# Reading the Surface of a TonB C-Terminal Domain, One Swap at a Time

The target is a TonB C-terminal domain-containing protein from Burkholderiaceae, and the binder is an antibody Fv.

Target sequence: MLATKTISFNELKQLDCQIPQPVYPRKSKRLDQEGVVVLKVTIGANGHVVAAAVSKSSGFPLLDAAAVDALRVGQCHPYVDGGLPRQVQALQAIAFRLND

Starting heavy and light chains: VH: QVQLVQSGAEVKKPGASVKVSCKASGYTLTVPVDSWVRQAPGQGIEWMGWIFEFAGETNYAQKVQGRVTMTTDRSTSTAYMDLRSLRSDDTAVYYCARSGSTGPASIFQFYIMEVWGQGTTVTVSS VL: DVVMTQSPLSLPVTLGQPASISCRSSQSVVTPSGNNYLNWFQQRPGQSPRRLIYKASNRASGVPDRFSGSGSGTDFTLKISRVEAEDVGFYYCMQDFQEPYTFGGGTKVEIK

The predicted pose of the binder on its target:
Amino acid sequence: MLATKTISFNELKQLDCQIPQPVYPRKSKRLDQEGVVVLKVTIGANGHVVAAAVSKSSGFPLLDAAAVDALRVGQCHPYVDGGLPRQVQALQAIAFRLND
Amino acid sequence: QVQLVQSGAEVKKPGASVKVSCKASGYTLTVPVDSWVRQAPGQGIEWMGWIFEFAGETNYAQKVQGRVTMTTDRSTSTAYMDLRSLRSDDTAVYYCARSGSTGPASIFQFYIMEVWGQGTTVTVSS
Amino acid sequence: DVVMTQSPLSLPVTLGQPASISCRSSQSVVTPSGNNYLNWFQQRPGQSPRRLIYKASNRASGVPDRFSGSGSGTDFTLKISRVEAEDVGFYYCMQDFQEPYTFGGGTKVEIK
């Protein structure tokens, strides 16, 4: 109905999204690749993630792809604006760290 | 385990500026939200704002809006709070506090103000 | 702004006895999923605050199990099952549901 609304991290955290643990790629582990990927996540009016796109690369395409894959199947509570559920987008970041 | 170490105490005159630093040590591949609060002598805790650099987002309390700038420097793992046009009622201990996260690929789990700096006393007197 | 009201403001306690601190918010701080964005902090004399409880009832890492939090919506309680000498100091509730994030006025816990 309305254009997609951009929401802040504080608003995003309150949607209580359920996201599978991103899979650390085997090749990335072998090559000691680590980094932070920033993604634009679009959450539909029904609370499902309908799009996830890299906004700032980790520098490693495999890490970026793993982050996109995890977010694409995410489920959140719908964002409600004035009593009506609404499509929103936000920035999310995923850190890939080998010491964990 | 992250530790936050803040810059030392400052004595300023009304109208001056102060810039408090907050350096994180420990693991640096995180996605922090850094909060700043202050506590005037003998009083409670007042939130000043937060910064989420990776999203380019800030939010400042109305009382300090227009006088405060929060920034980060990722290369040094340091957050900064710059408060301008100081007044005597800005006399306080200033704290930085950093969000935490869980797991090796952490997402959507920001625990606000999990780790705190030691505080920086700022005294504003003529 | 969400106003956080603590009671009592001063709480003298006997060592080994329980203590209870109330926090009331002027607006609900619970999400539809049941998450309460309510925190408890301890500030010992001369120290920075330390988080005890997050999301109303979850103990932060390293916090003794004598500390517990409960409540939902607008009414919250911090309990210390058996007060120890090291528990002296100020206790603050804080909501991070909406900006500005706001703290209660504090409760001073002291040994009588």

Every structure here is modelled, and every effect on binding is a computed estimate drawn from how a structure prediction model judged the interface; nothing was measured. Residues are numbered sequentially along each chain.

## The light chain's first loop and the edge at Arg97

The first round combined heavy G103S with light S33R and Y37N. In the starting design, heavy Gly103 made a backbone hydrogen bond to target Arg97, light Ser33 packed against His77, and light Tyr37 packed on Lys13 and Gln14 while its side chain bonded to the backbone of Lys13. The trio was a poorer predicted binder, so the start remained the current lead. Arg33 did form hydrogen bonds with Asp16, and Asn37 bonded to Lys13 and Gln14, but Ser103 hardly met Arg97. Losing that backbone bond may have cost more than the new polar contacts returned, though the three swaps cannot be separated.

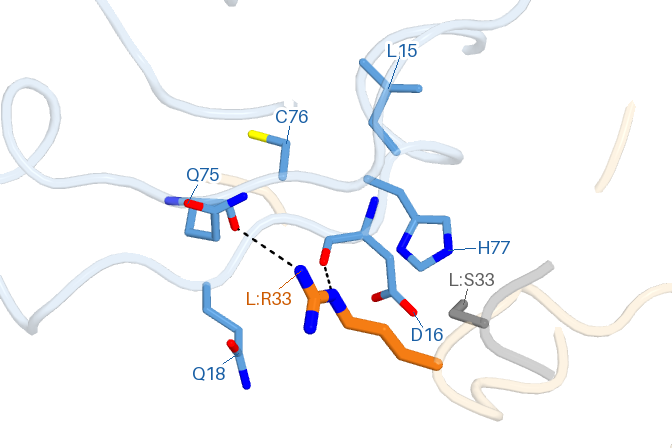
Light S33R near target residues Asp16, Gln18 and His77, with the old side chain in gray, the new one in orange and the target in blue. These views use one predicted model apiece and draw its polar contacts as dashes; the text follows the consensus of the predictions, so the two can differ.

The next round joined heavy Y27I to light S33G and F97A. Heavy Tyr27 lay against Arg97, light Ser33 against His77, and light Phe97 packed on Gln14 while its backbone bonded to Asn10 and Gln14. Predicted affinity was essentially unchanged, and the lead stayed put. Ile27 still packed on Arg97, and Ala97 kept its backbone bond to Gln14 but not the one to Asn10. Backbone bonding does not depend on a large side chain, which may be why trimming Phe97 cost so little in this combination.

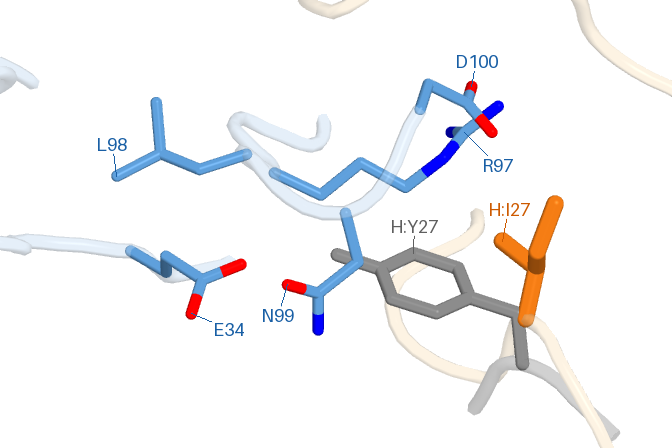
Heavy Y27I beside target residues Glu34, Arg97 and Leu98.

Heavy S101Y came alone. Ser101, in the third heavy loop, only grazed Arg97. The predicted effect was negative, and the swap was dropped. Tyr101 did pack on Arg97, yet contacts vanished elsewhere: heavy Val31 left Ala93, heavy Glu57 lost its bond to the backbone of Phe9, and light Ser33 left His77. The likely reason is bulk, with a large ring gaining one contact while disturbing several others.

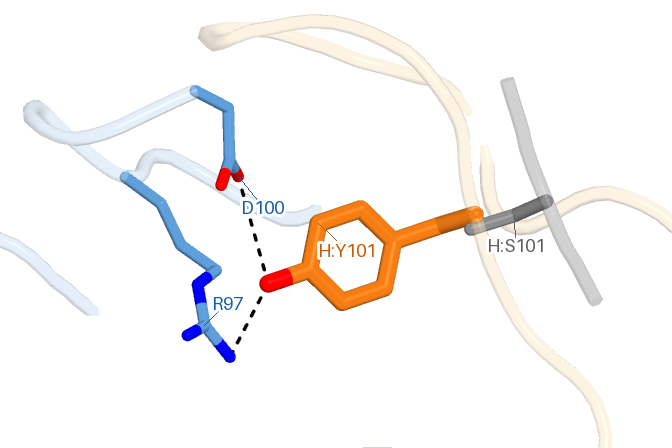
Heavy S101Y next to target residues Arg97 and Asp100.

Light S33G was then tried by itself, removing the small side chain that packed on His77. This was computed to be favorable, and Gly33 was carried forward in a new lead. Gly33 itself scarcely met Asp16 or His77, and light Tyr37 no longer packed on Gln14, but neighboring light Thr31 now packed on Asp16. A plausible reading is that the smaller residue gave the loop room to settle nearer Asp16.

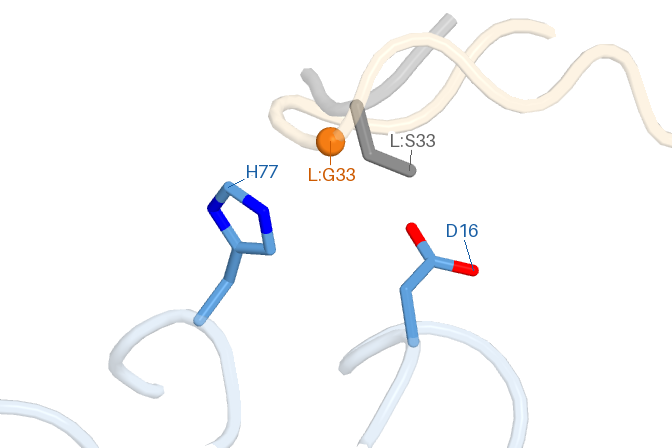
Light S33G near target residues Asp16 and His77.

## The third heavy loop and the Lys13 patch

Heavy P104K was the next single swap. Pro104 packed on Tyr24 and paired backbone to backbone with Arg97. Predicted affinity fell sharply, and proline was kept. Surprisingly, Lys104 preserved both contacts, while heavy Leu29 lost its packing on Glu34 and Arg97. The contacts at position 104 therefore don't explain the drop; one possible cost is a second positive charge held close to Arg97.

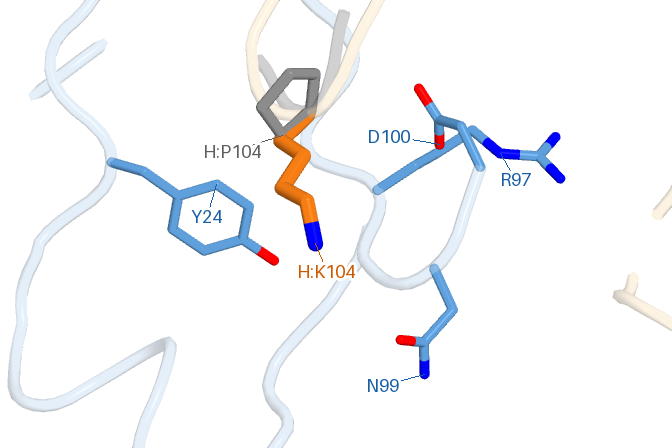
Heavy P104K with target residues Tyr24, Arg97 and Asp100.

Light Y37E followed. Tyr37 packed on Lys13, and its side chain bonded to that residue's backbone and to Asp16. The change left the computed binding about where it was, so tyrosine stayed. Glu37 formed a salt bridge with Lys13, while heavy Phe110 lost its packing on Lys13 and light Thr31 its packing on Asp16. Attraction between opposite charges may have made up for the contacts that disappeared.

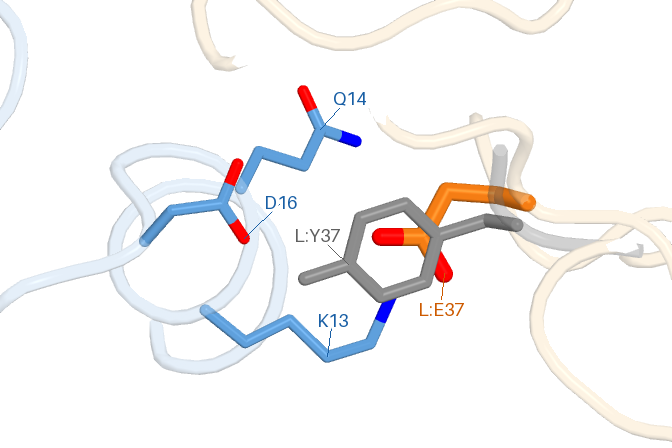
Light Y37E facing target residues Lys13, Gln14 and Asp16.

Another round put P104K together with heavy F52H and A55V. Phe52 packed on Phe9, Ala55 on Leu91, and Pro104 still held Tyr24 and Arg97. The trio was a better predicted binder than the current lead, and all three swaps were carried forward. His52 and Val55 kept their predecessors' partners, but Lys104 now had no steady contact with the target. Lysine may be tolerable when it sits away from Arg97, although nothing here shows which swap brought the gain.

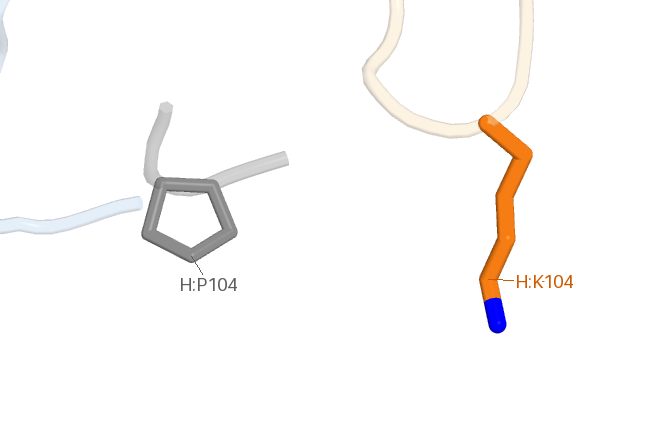
Heavy P104K, with the old binder laid onto the new pose and no target residue close enough to be drawn.

## The first and second heavy loops

Heavy L29V, E53P and G56D arrived together. Leu29 packed on Glu34, Gly35, Val36 and Arg97, while Glu53 and Gly56 had no steady contact. The set was predicted to destabilize the complex and was set aside. Val29 lost all of Leu29's contacts, and heavy Val31 and Val33 came away from Ala93 and Phe9. Valine's shorter side chain may reach less well, but its two companions could also have shifted the loops.

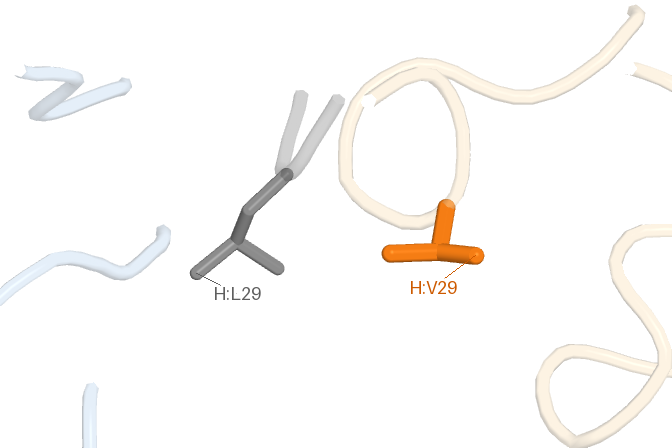
Heavy L29V, with the old binder laid onto the new pose and no target residue close enough to be drawn.

The following round paired heavy Y27A and F54R with light G33M. Tyr27 hydrogen-bonded to Glu34 and packed on Arg97, Phe54 packed on Val36, and Gly33 made only slight contact. Here the computed penalty was large, and the lead did not change. Ala27 hardly met Arg97. Arg54 bonded to the backbones of Val36 and Ser57, and Met33 packed on Asp16 and Gln18, yet heavy Leu29 lost most of its packing. Arginine's positive charge near Lys56 is one likely problem among the three swaps.

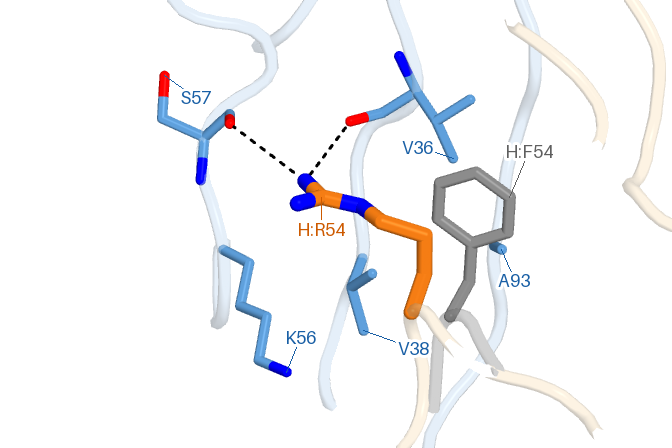
Heavy F54R among target residues Val36, Lys56 and Ser57.

Next came heavy T28F, E57D and G103D. Thr28 only brushed Arg97, and Gly103 had no steady contact, but Glu57 packed on Ser8 and its side chain bonded to the backbone of Phe9. This combination was a far poorer predicted binder and was not kept. Asp57 made no steady contact, and neither did Asp103; Phe28 still only brushed Arg97. Aspartate carries the same charge as glutamate on a shorter side chain, so it may simply have fallen short of Phe9.

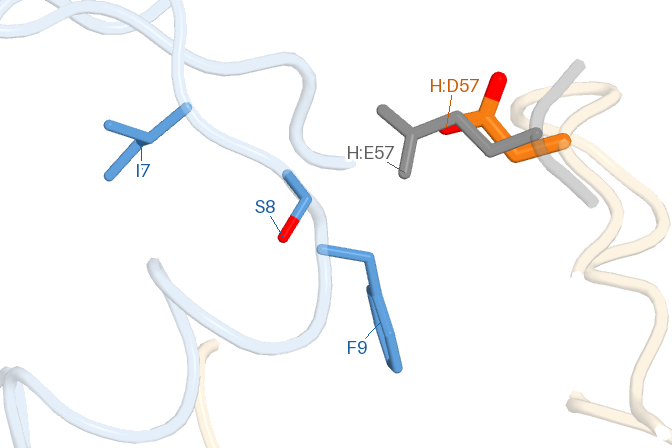
Heavy E57D near target residues Ser8 and Phe9.

## The greasy pocket and its charged rim

Four swaps were made at once: heavy F108Y and F110M, light D96Q and F97Y. Phe108 packed on Leu12, Cys17, Ile19 and Gln92, and Phe110 on Phe9. Light Asp96 held Lys13 through a salt bridge and a backbone bond, and light Phe97 met Asn10 and Gln14. Predicted affinity dropped a long way, and the lead stood. Tyr108 kept only faint contact with Gln92 and Ala93, Met110 moved to Lys13, and Gln96 lost the salt bridge. Tyrosine's polar hydroxyl may suit a greasy pocket poorly, though any of the four could share the blame.

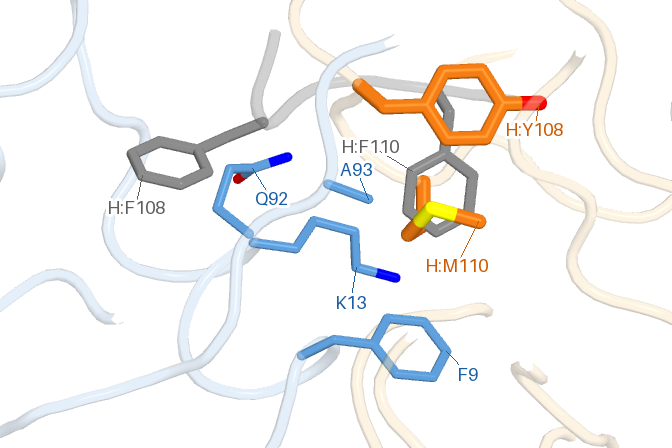
Heavy F108Y and F110M near target residues Phe9, Lys13 and Gln92, with the old binder laid onto the new pose.

Light Y37L, D96T and F97Y made up the next round, replacing the side chains that met Lys13, Asp16, Asn10 and Gln14. The result was computed to be strongly unfavorable, and none was adopted. Tyr97 kept all of Phe97's contacts. Thr96 kept its backbone bond to Lys13 but not the salt bridge, and Leu37 made only faint contact with Lys13. Losing the negative charge opposite Lys13 is a likely contributor.

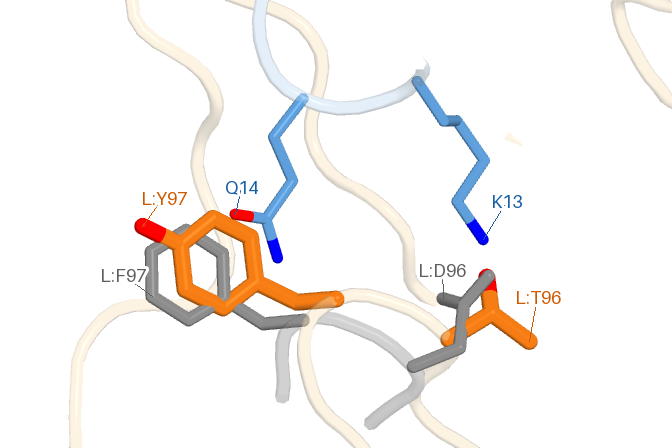
Light D96T and F97Y beside target residues Lys13 and Gln14.

Heavy L29V returned with heavy F54D, I107V and F110A. Leu29 and Phe54 packed around Val36, Ile107 on Ile19, Pro22, Leu71 and Ile94, and Phe110 on Phe9. No clear change was predicted, and the lead was retained. Val29 kept most of its contacts this time, while Asp54, Val107 and Ala110 kept none that were steady. Heavy Arg74 also no longer sat close to Lys56, a like-charged neighbor; relief there may have offset some of the lost packing.

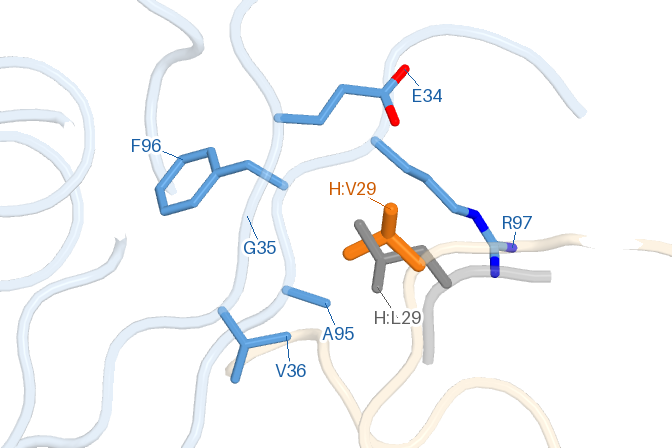
Heavy L29V near target residues Glu34, Val36 and Arg97.

Light Y37R tested position 37 alone again, where Tyr37 packed on Lys13 and bonded to its backbone and to Asp16. It was a poorer predicted binder, and tyrosine remained. Arg37 still packed on Lys13, but both hydrogen bonds were gone. Repulsion between two positive charges is the simplest explanation.

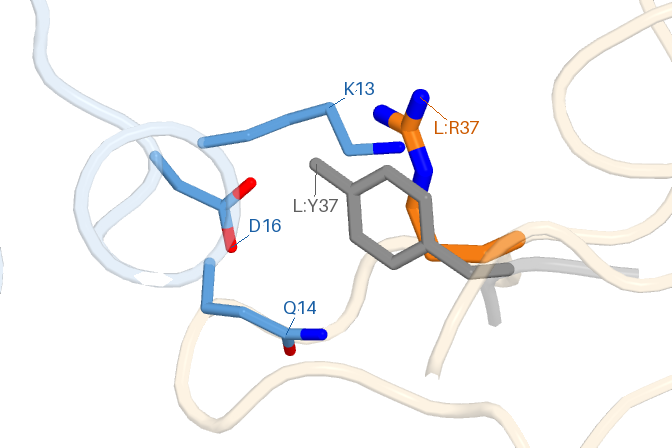
Light Y37R facing target residues Lys13 and Asp16.

## The Asn10 corner and the far side of the pocket

Heavy P32Y and I107V were combined with light Q98Y and E99D. Heavy Pro32 had no steady contact, Ile107 packed in the greasy pocket, light Gln98 grazed Asn10 and Gln14, and light Glu99 packed on Asn10. The predicted effect was positive, and all four swaps were carried into a new lead. Asp99 still packed on Asn10, and light Pro32 gained His77, but Val107 scarcely touched Ile19 and Tyr32 met nothing steadily. These contacts do not account for the gain.

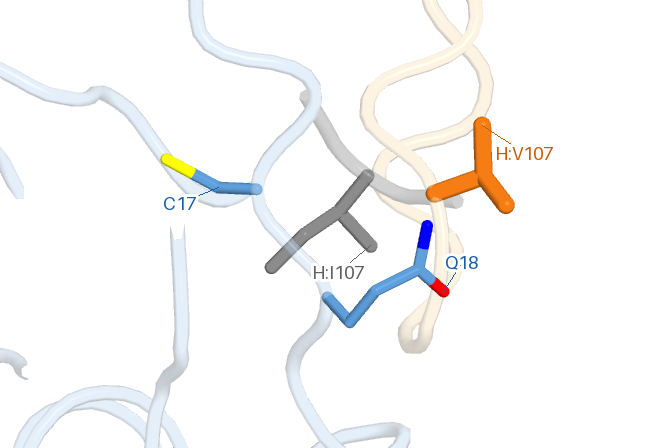
Heavy I107V near target residues Cys17 and Gln18, with the old binder laid onto the new pose.

Light D99T then altered the new Asp99, which packed on Asn10. Computed binding held level, so aspartate stayed. Thr99 packed on Asn10 as well. Since asparagine is uncharged, a negative charge opposite it may matter little.

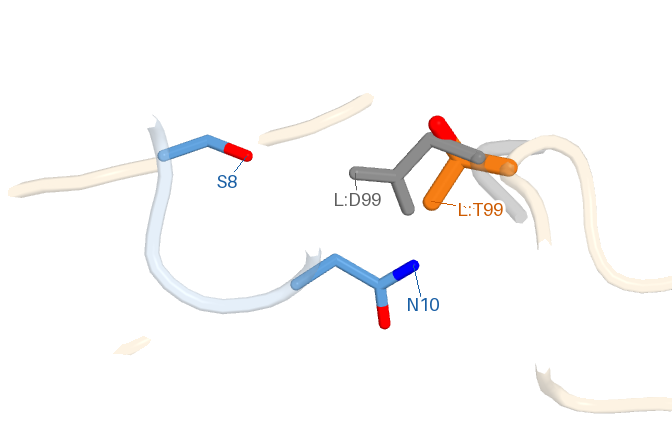
Light D99T near target residues Ser8 and Asn10.

Heavy H52I and V107W were joined by light N35H. His52 packed on Phe9, Val107 just reached Ile19, and Asn35 hydrogen-bonded to Asp16. The trio was predicted to weaken the complex and was rejected. Yet Trp107 packed on a broad greasy patch including Ile19, Pro22, Leu71 and Ile94, and His35 kept its bond to Asp16. Meanwhile heavy Val33 and Trp50 lost Phe9, and Val55 left Leu91. Tryptophan's bulk may have won its own contacts at its neighbors' expense.

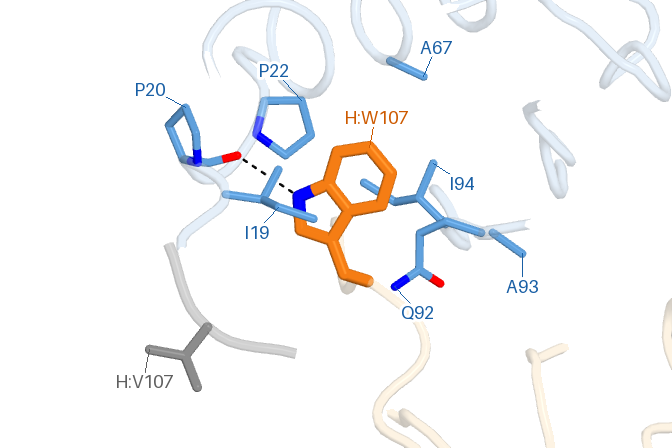
Heavy V107W against target residues Ile19, Pro22 and Ile94, with the old binder laid onto the new pose.

Heavy T30N, F54S and G103V were grouped with light Y101L. Thr30 brushed Ala95 and Arg97, Phe54 packed on Val36, Gly103 had no steady contact, and light Tyr101 packed on Asn10 and hydrogen-bonded to Asn10 and Lys13. Predicted affinity fell, and the lead was unchanged. Ser54 and Leu101 kept only slight contact, and heavy Glu57 lost its bond to Phe9. Leucine's side chain cannot hydrogen-bond, a likely part of the cost.

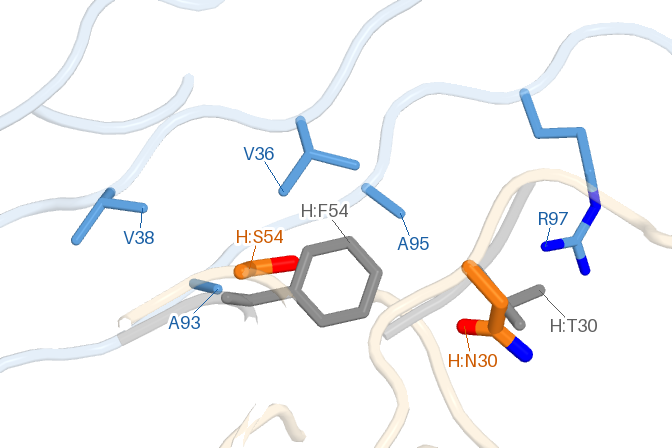
Heavy T30N and F54S near target residues Val36, Ala95 and Arg97.

## The best design

The best design is the lead set by the round with heavy P32Y. It carries heavy P32Y, F52H, A55V, P104K and I107V, plus light S33G, Q98Y and E99D, and is a far better predicted binder than the start.

Best heavy and light chains: VH: QVQLVQSGAEVKKPGASVKVSCKASGYTLTVYVDSWVRQAPGQGIEWMGWIHEFVGETNYAQKVQGRVTMTTDRSTSTAYMDLRSLRSDDTAVYYCARSGSTGKASVFQFYIMEVWGQGTTVTVSS VL: DVVMTQSPLSLPVTLGQPASISCRSSQSVVTPGGNNYLNWFQQRPGQSPRRLIYKASNRASGVPDRFSGSGSGTDFTLKISRVEAEDVGFYYCMQDFYDPYTFGGGTKVEIK

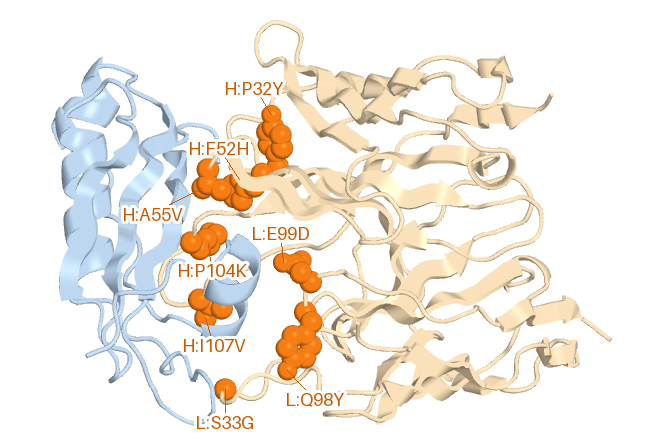
The complete modelled complex, with the target in pale blue, the binder in pale orange and the side chains changed from the start as orange spheres.

## What this target wants from a binder

The predictions favor a greasy heavy-chain surface framed by polar and charged light-chain contacts. Heavy Val33, Trp50 and His52 gather on Phe9, Val55 meets Leu91, and Phe108 fills the pocket around Leu12, Cys17 and Ile19. Keeping Phe108 aromatic and free of a hydroxyl looks prudent, though its one replacement came in a group. Phe110 seems less critical, since a group that included alanine there held level.

Around Lys13, the light chain does best with negative or neutral polar partners. Asp96 supplies a salt bridge, and both groups that removed it fared far worse. At position 37, tyrosine and glutamate were predicted to be equivalent, while arginine was worse. Light Tyr101 suits Asn10 and Lys13, and position 99 accepts either aspartate or threonine.

Size matters as much as charge. Glycine is favored at light 33, and heavy 101 is better small than as tyrosine. Heavy Glu57 appears to need its full length, and heavy Leu29 probably benefits from its own, though valine's results there were mixed. Near Lys56 and Arg97, added positive charge is a risk: lysine at heavy 104 was poor alone but acceptable alongside His52 and Val55. Finally, more contact is not always better, as heavy Trp107 suggests: a new side chain should fit without displacing its neighbors.